The target was phycocyanin, with this sequence: MFTITRSFEGMILEPERSYLQDNDLRELEQYAHSFTDRLKAYELVRDYADEIVLDALKRLAADYPEQARANKQDKCQYDMTIVLRYMALSMLREDEHFFRDKMIDWLGTVITSSHVRAECADGYTKLYKVISSRLPANRAVMFKPYIDIAIATFKGSLQ

The starting design was a 94-residue minibinder: MEELLEKIAEIETVEDFADVLKDVIVELKKIVKSGDKEGAEEILDYLEEKGAKLKKAEDSSDEGDDESLELALIVELVDALKKLLKVVIKYLEN

Predicted complex (target, then binder):
């Protein structure tokens, strides 16, 4: 069973249970409110994903001009777009474990070397700077935990 | 109530789900306070019908594209809401 929220999972997983109390409904109301806030941030990233990724890659190319000339720009754009979409969905779910698992699975299907992983990690630093420049601060900050997971995942294989 | 049931039948996006979720919680507060088990059962019936349609659409979609990932999330969210309604109905039977 997929976990989508703490509130729903708490209600569902309690064995044979007691009352639905005002506190239970209040927690669900808080979840609905926070979901709406996360949805606004999700929509901005979903709707502008291509532009956000291109801007991040332009910033990355400025720091790695020799690698930008040698690297295939289309593949880097495709890969970062996939990660960004998983990141946005994970943020909307409010589920860092889900994103961590997806990053590990996705990384297993992508052939990367250690020097490419170092450049990829810096790419996600650039991605967060772009998100922070395009979104209101209260919405951009929602992505920080997921950006940190992405960076840590790439760096975890670095030597 | 009727407006909520129509919204449930029309869920296609995460935006649709967010609107439905807010309305379901408002109705659940009324249902729990009044003991309206029939109202809870009606919401569940609509969620089950819509959930089945969404699941069929998910099973027919290609894995890994953006629309299929969002659809999978909506299926999970609707399924969780169905489970919530089942808990409410069981509570009202006691």
């Amino acid at each position: 069973m997929f976990t989508i929220t703490r509130s729903f999972e708490g209600m569902i997983l309690e064995p044979e249970r007691s009352y639905l109390q005002d506190n239970d409904l209040r927690e669900l109301e808080q979840y609905a409110h926070s979901f709406t806030d996360r949805l606004k941030a999700y929509e901005l990233v979903r709707d502008y994903a291509d532009e956000i990724v291109l801007d991040a890659l332009k910033r990355l190319a400025a720091d790695y001009p020799e690698q930008a000339r040698a690297n295939k720009q289309d593949k880097c754009q495709y890969d970062m777009t996939i990660v960004l979409r998983y990141m946005a969905l994970s943020m909307l779910r409010e589920d860092e474990h889900f994103f961590r698992d997806k990053m590990i699975d996705w990384l297993g299907t992508v052939i990367t070397s250690s020097h490419v992983r170092a450049e990829c990690a810096d790419g996600y630093t650039k991605l967060y700077k772009v998100i922070s420049s395009r979104l209101p601060a209260n919405r951009a900050v929602m992505f920080k935990p997921y950006i940190d997971i992405a960076i840590a995942t790439f760096k975890g294989s670095l030597q | 109530m009727e407006e909520l049931l129509e919204k449930i039948a029309e869920i296609e996006t995460v935006e649709d789900f967010a609107d439905v979720l807010k309305d379901v919680i408002v109705e659940l507060k009324k249902i729990v306070k009044s003991g309206d088990k029939e109202g809870a059962e009606e919401i569940l019936d609509y969620l089950e019908e819509k959930g089945a349609k969404l699941k069929k659409a998910e099973d027919s979609s290609d894995e890994g594209d953006d629309e299929s990932l969002e659809l999978a999330l909506i299926v999970e969210l609707v399924d969780a809401l169905k489970k919530l309604l089942k808990v409410v109905i069981k509570y009202l039977e006691n």

All structures and binding effects described here were computed, and none were measured.

## Round 1: positions 70 and 73

In this model, mutating the binder's glutamate 70 to glutamine and leucine 73 to histidine appeared to leave binding no better or worse. Both sat on helix 4. Gln70 kept the hydrogen bond to target Tyr42 but, being uncharged, lost the salt bridge to target Arg46. His73 left target Leu92 and Arg93 for Arg85, Leu89 and its own hydrogen bond to Tyr42. Gains may have offset losses, and the starting design remained the current lead.

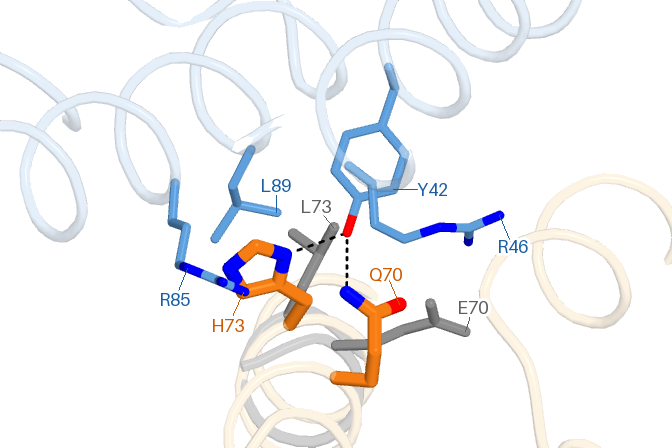
Glutamate 70 to glutamine and leucine 73 to histidine, with the old binder laid onto the new pose, old side chains gray, new ones orange, and target Tyr42, Arg46, Arg85 and Leu89 blue. These views use one predicted model apiece and draw its polar contacts as dashes; some don't hold up in repeat predictions, and the text doesn't count them.

## Round 2: positions 15 and 76

Glutamate 15 to threonine with glutamate 76 to methionine was predicted to reduce affinity compared with the current lead. On binder helix 2, the short Thr15 lost a salt bridge to target Arg46 and only grazed target Leu39 and Glu43. On helix 4, Met76 lay against target Arg93 without pairing with its charge. Giving up both salt bridges plausibly explained the decline.

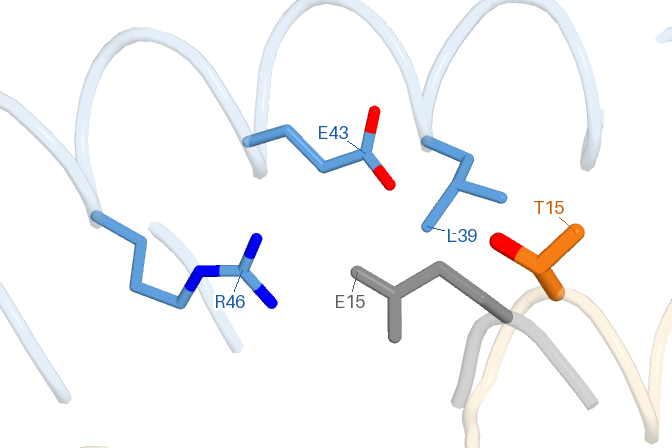
Glutamate 15 to threonine, beside target Leu39, Glu43 and Arg46.

## Round 3: positions 70 and 88

All told, the variant with glutamate 70 to methionine and valine 88 to isoleucine was expected to bind far more weakly. Binder Met70 touched target Tyr42, but the hydrogen bond to it and the salt bridge to target Arg46 were gone. Binder Val14 and Phe17 also lost contacts, while Ile88 met target Leu20 as valine had. The likelier cause was a nonpolar side chain facing polar partners at position 70.

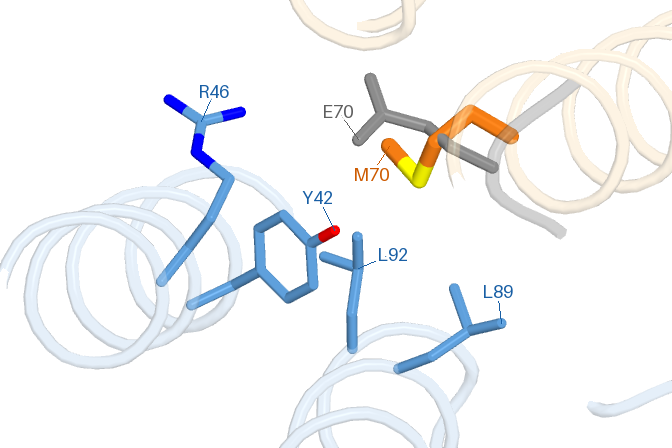
Glutamate 70 to methionine, with target Tyr42, Arg46, Leu89 and Leu92.

## Round 4: positions 25 and 70

Isoleucine 25 to leucine with glutamate 70 to leucine was likely a setback for predicted binding. Binder Leu25, on helix 2, held on to target Leu28 but not Glu29. Binder Leu70, like methionine, rested against target Tyr42 and made neither of glutamate's polar interactions. This again suggested that hydrophobic contact was a poor substitute there.

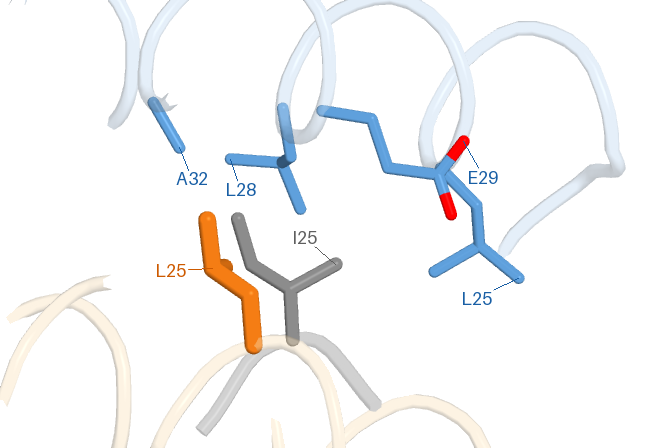
Isoleucine 25 to leucine, near target Leu25, Leu28, Glu29 and Ala32.

## Round 5: positions 69 and 90

In the model, leucine 69 to valine and lysine 90 to glutamate, both on helix 4, appeared to leave the binder worse at binding. Val69 still met target Tyr86 and Leu89. Lys90 had only brushed target Glu16, and Glu90 lay against target Ser18. The contacts did not clearly explain the decline.

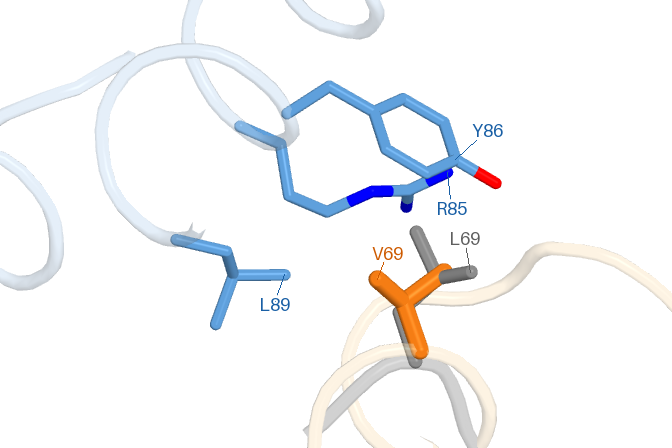
Leucine 69 to valine, with target Arg85, Tyr86 and Leu89.

## Round 6: positions 73 and 84

Leucine 73 to tyrosine with leucine 84 to methionine was predicted to preserve the current lead's affinity. Binder Tyr73 kept target Leu92 and Arg93, reached Phe35, and hydrogen-bonded to Tyr31. Farther along helix 4, Met84 traded target Leu28 for Met11, Ile12 and Asp24. Binder Val14, Phe17 and Ala80 lost contacts, perhaps cancelling the gains.

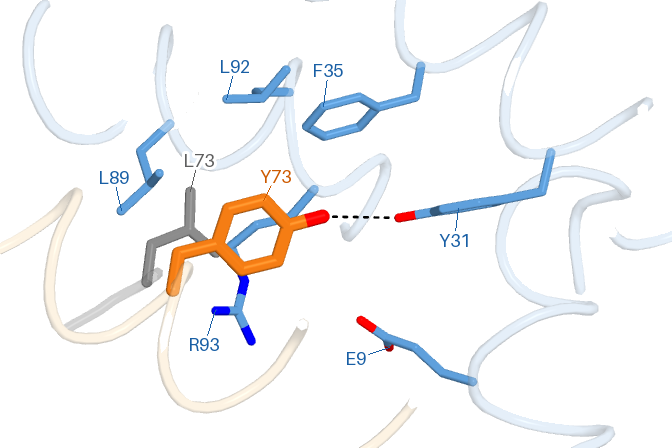
Leucine 73 to tyrosine, among target Tyr31, Phe35, Leu92 and Arg93.

## Round 7: positions 25 and 73

Overall, the variant with isoleucine 25 to tryptophan and leucine 73 to tyrosine was computed to bind no differently. Despite its bulk, binder Trp25 met the same target residues, Leu28 and Glu29. Binder Tyr73 added target Phe35 and Leu89, while binder Lys29 lost its salt bridge to target Glu29. The larger rings seemed to fit without net benefit.

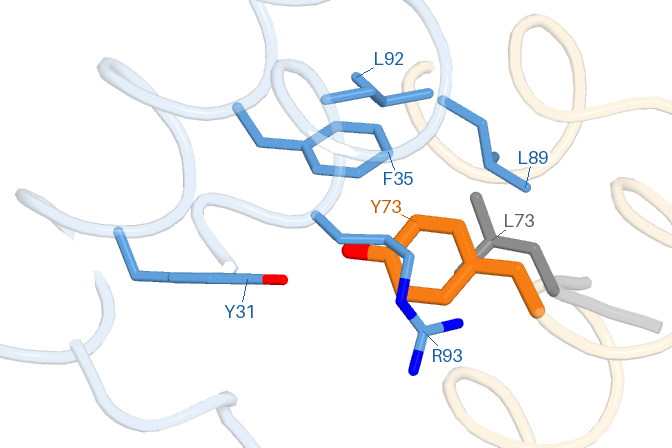
Leucine 73 to tyrosine, with target Phe35, Leu89, Leu92 and Arg93.

## Round 8: positions 22 and 25

Lysine 22 to glutamine with isoleucine 25 to alanine was likely an improvement in predicted binding. On helix 2, Lys22 had scarcely reached target Ala32 and Thr36. Gln22, whose amide can both donate and accept hydrogen bonds, bonded to target His33, Thr36 and the backbone of Ala32. The small binder Ala25 still touched target Leu28 and Glu29. The new bonds were a plausible cause, although neither mutation was tested alone. Both were carried forward in the current lead.

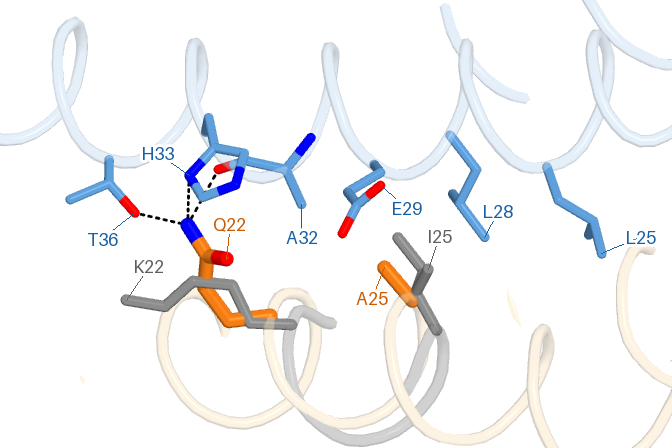
Lysine 22 to glutamine and isoleucine 25 to alanine, with target Leu28, Glu29, Ala32, His33 and Thr36.

## Round 9: positions 21 and 28

As modelled, leucine 21 to valine and leucine 28 to isoleucine, both on helix 2, appeared to weaken binding. Binder Leu21 had spanned target Tyr31, Ala32 and Phe35, whereas the shorter valine reached only Ala32. Binder Ile28 made fuller contact with target Leu28, apparently too little to replace the contacts with the aromatic residues.

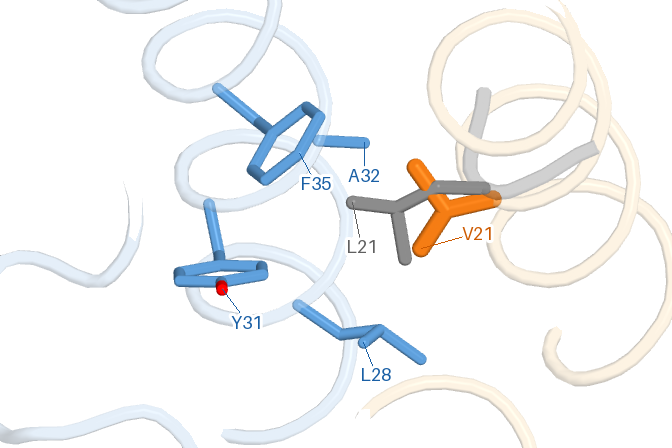
Leucine 21 to valine, beside target Tyr31, Ala32 and Phe35.

## Round 10: positions 17 and 64

Phenylalanine 17 to leucine with glycine 64 to alanine was predicted to maintain affinity relative to the current lead. On helix 2, Leu17 only skimmed target Phe35, where the ring had rested. In a binder loop, Ala64 lost glycine's backbone hydrogen bond to target Arg85. Neither interaction seemed essential here.

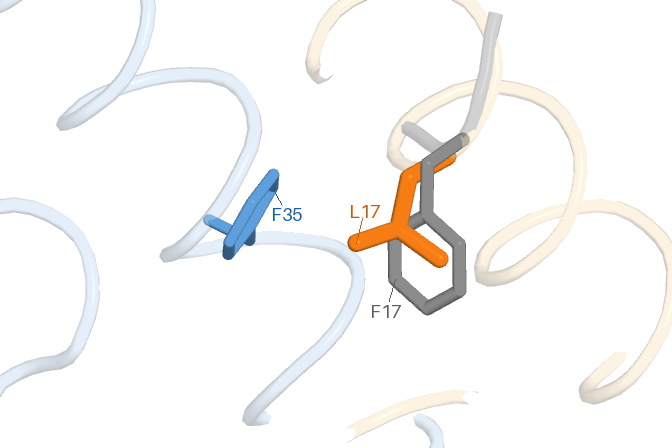
Phenylalanine 17 to leucine, next to target Phe35.

## Round 11: positions 22 and 29

Taken together, glutamine 22 to asparagine and lysine 29 to arginine gave a variant expected to bind no differently. Binder Asn22, a shorter amide, kept the hydrogen bonds to target Thr36 and the Ala32 backbone but lost His33. Binder Arg29 retained the salt bridge to target Glu29. Conserving the amide and the positive charge was probably enough.

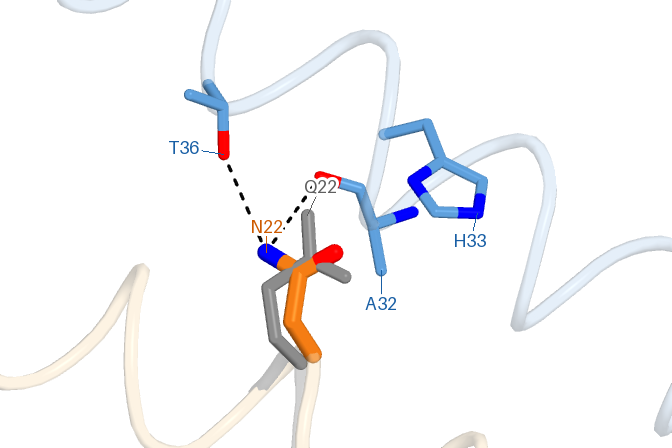
Glutamine 22 to asparagine, with target Ala32, His33 and Thr36.

## Round 12: positions 66 and 73

Aspartate 66 to isoleucine with leucine 73 to phenylalanine was likely an improvement in modelled affinity. On helix 4, Ile66 gave up a salt bridge to target Arg85 but lay against target Arg85, Tyr86 and Leu89. Phe73 kept target Leu92 and Arg93 and added Phe35.

Covering more nonpolar surface may have outweighed the lost charge pair. Yet tyrosine at position 73 had also reached Phe35 without a net gain, so that contact alone could not take the credit. Both mutations joined the current lead.

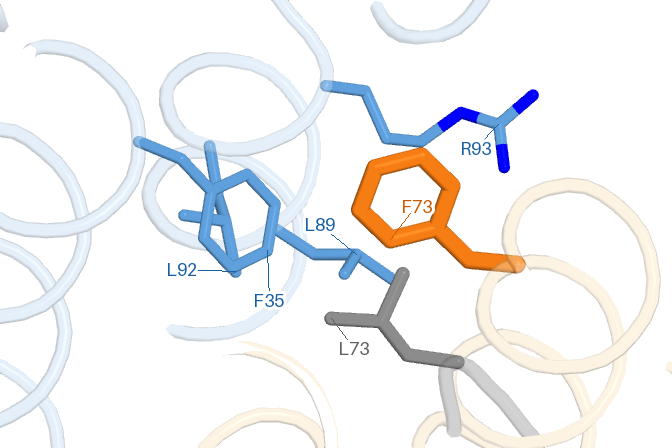
Leucine 73 to phenylalanine, among target Phe35, Leu89, Leu92 and Arg93.

## Round 13: positions 18 and 69

In this model, alanine 18 to glycine and leucine 69 to glutamine appeared to leave binding unchanged. Without its methyl group, position 18 on helix 2 hardly reached target Phe35. Binder Gln69 kept target Tyr86 but lost Phe98. New contacts from binder Glu70 and Leu84 may have compensated.

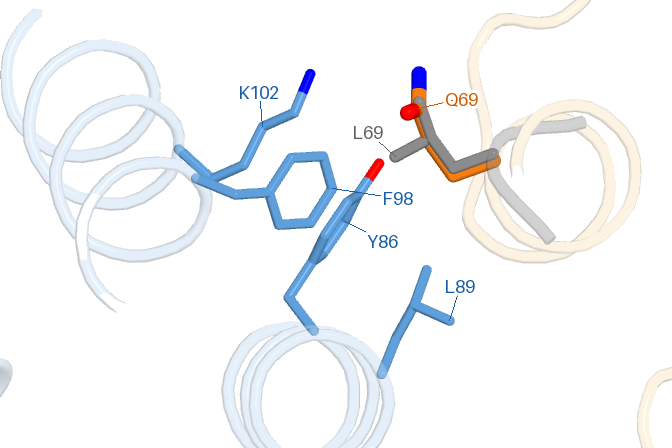
Leucine 69 to glutamine, with target Tyr86, Leu89, Phe98 and Lys102.

## Round 14: positions 21 and 69

Compared with the current lead, leucine 21 to glutamine with leucine 69 to alanine was predicted to preserve affinity. Binder Gln21 lost target Phe35 but, unlike valine, kept Tyr31 alongside Ala32, suggesting that reach mattered there. Binder Ala69 made only glancing contact with target Tyr86 and Leu89, so a large side chain seemed dispensable.

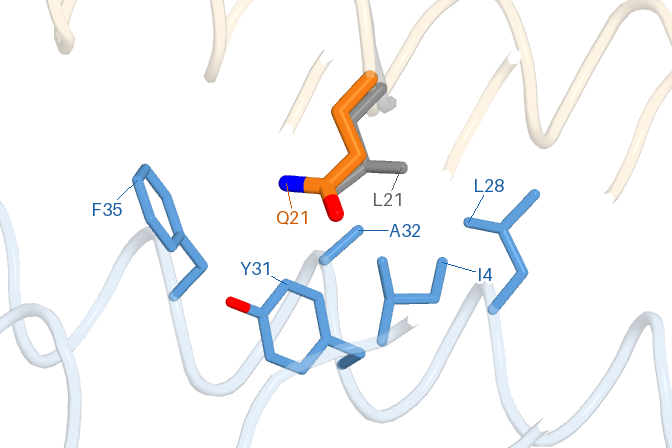
Leucine 21 to glutamine, near target Tyr31, Ala32 and Phe35.

## Round 15: positions 25 and 29

All told, the variant with alanine 25 to lysine and lysine 29 to histidine was computed to bind about as well. Binder Lys25 met target Leu28 and Glu29, as alanine had. Binder His29 replaced the salt bridge to target Glu29 with a hydrogen bond. This stretch of helix 2 seemed tolerant of varied size and charge.

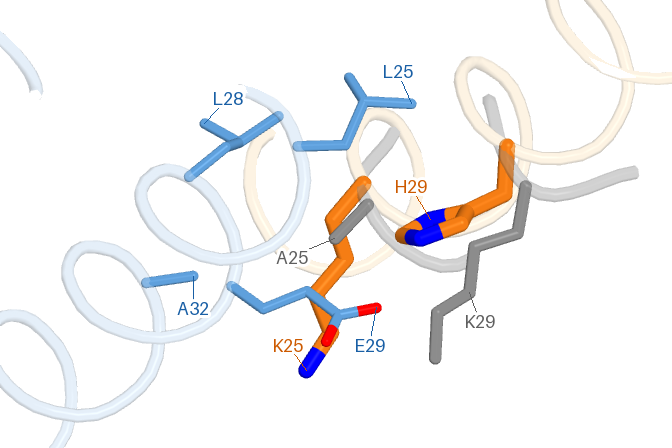
Alanine 25 to lysine and lysine 29 to histidine, with target Leu25, Leu28 and Glu29.

## Round 16: positions 18 and 70

Alanine 18 to valine with glutamate 70 to arginine was likely a large setback for predicted binding. Binder Val18 added target Leu39, while binder Val14 lost target Leu39 and Tyr42. Binder Arg70 still hydrogen-bonded to Tyr42, so that bond was no guarantee of a good result. A positive charge near target Arg46, crowding by valine, or both may have been responsible.

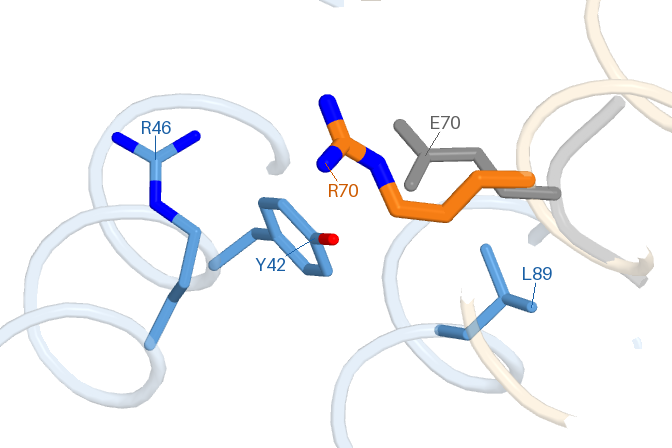
Glutamate 70 to arginine, beside target Tyr42, Arg46 and Leu89.

## Round 17: positions 15 and 80

In the model, glutamate 15 to threonine and alanine 80 to phenylalanine appeared to leave binding no better or worse. Binder Thr15 lost the salt bridge to target Arg46, but this time kept target Leu39 and replaced a like-charge encounter with target Glu43 by a hydrogen bond, possibly an even trade. On helix 4, Phe80 kept target Phe8 but lost Ile12.

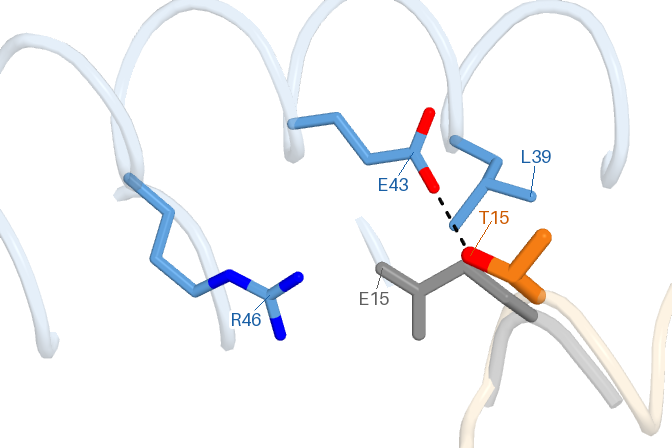
Glutamate 15 to threonine, with target Leu39, Glu43 and Arg46.

## Round 18: positions 64 and 76

Glycine 64 to methionine with glutamate 76 to tyrosine was predicted to preserve affinity, and the current lead stood. Binder Met64 lay against target Ile82 and Tyr86, and its backbone hydrogen bond moved from Tyr86 to Arg85. Binder Tyr76 exchanged the salt bridge to target Arg93 for simple contact and a hydrogen bond to target Glu9, while binder Glu67 lost its salt bridge to target Arg85. The exchanges apparently balanced.

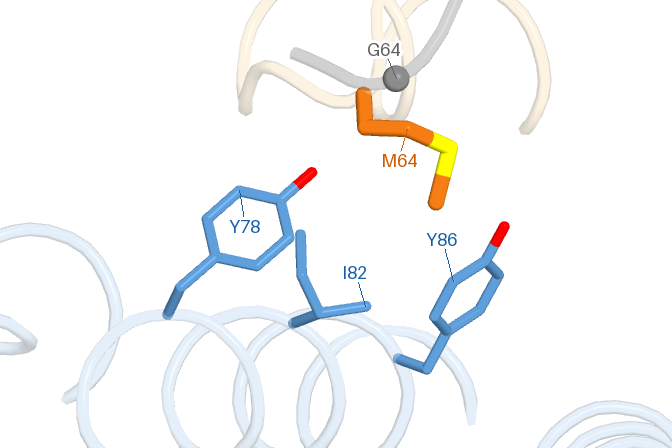
Glycine 64 to methionine, with the old binder laid onto the new pose, near target Tyr78, Ile82 and Tyr86.

## The final design

The best design came from round 12 and was predicted to bind far better than the start. It carried lysine 22 to glutamine, isoleucine 25 to alanine, aspartate 66 to isoleucine and leucine 73 to phenylalanine.

Its sequence was: MEELLEKIAEIETVEDFADVLQDVAVELKKIVKSGDKEGAEEILDYLEEKGAKLKKAEDSSDEGDIESLELAFIVELVDALKKLLKVVIKYLEN

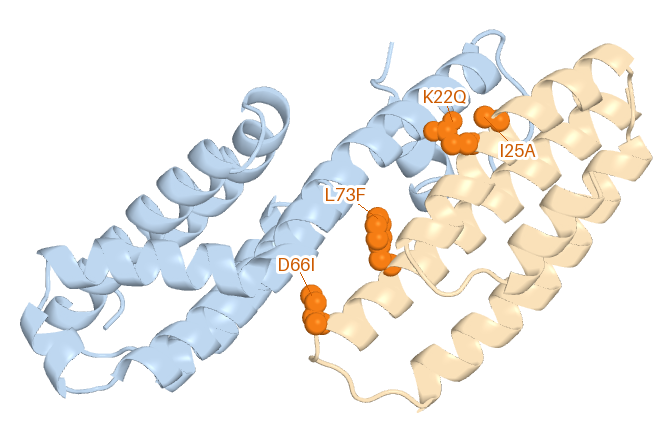
The whole final complex, with the target pale blue, the binder pale orange and side chains that differ from the start as orange spheres.

## What the target wanted

The predictions favored a largely nonpolar face on binder helices 2 and 4, with well-matched polar groups. On helix 2, that meant Val14 against target Leu39 and Tyr42, a side chain at position 21 long enough to reach target Tyr31, and an amide at 22 bonding to target Ala32 and Thr36. Alanine sufficed at 25. On helix 4, they favored Ile66 together with Phe73, covering target Tyr86, Leu89, Phe35 and Leu92, and glutamate, or possibly glutamine, at 70 facing target Tyr42.

They disfavored variants with nonpolar or positive residues at binder position 70, valine at 21, the pairing of Val69 with Glu90, or the loss of Glu15 and Glu76 together. Because mutations always came in pairs, each preference for a single position remained an inference.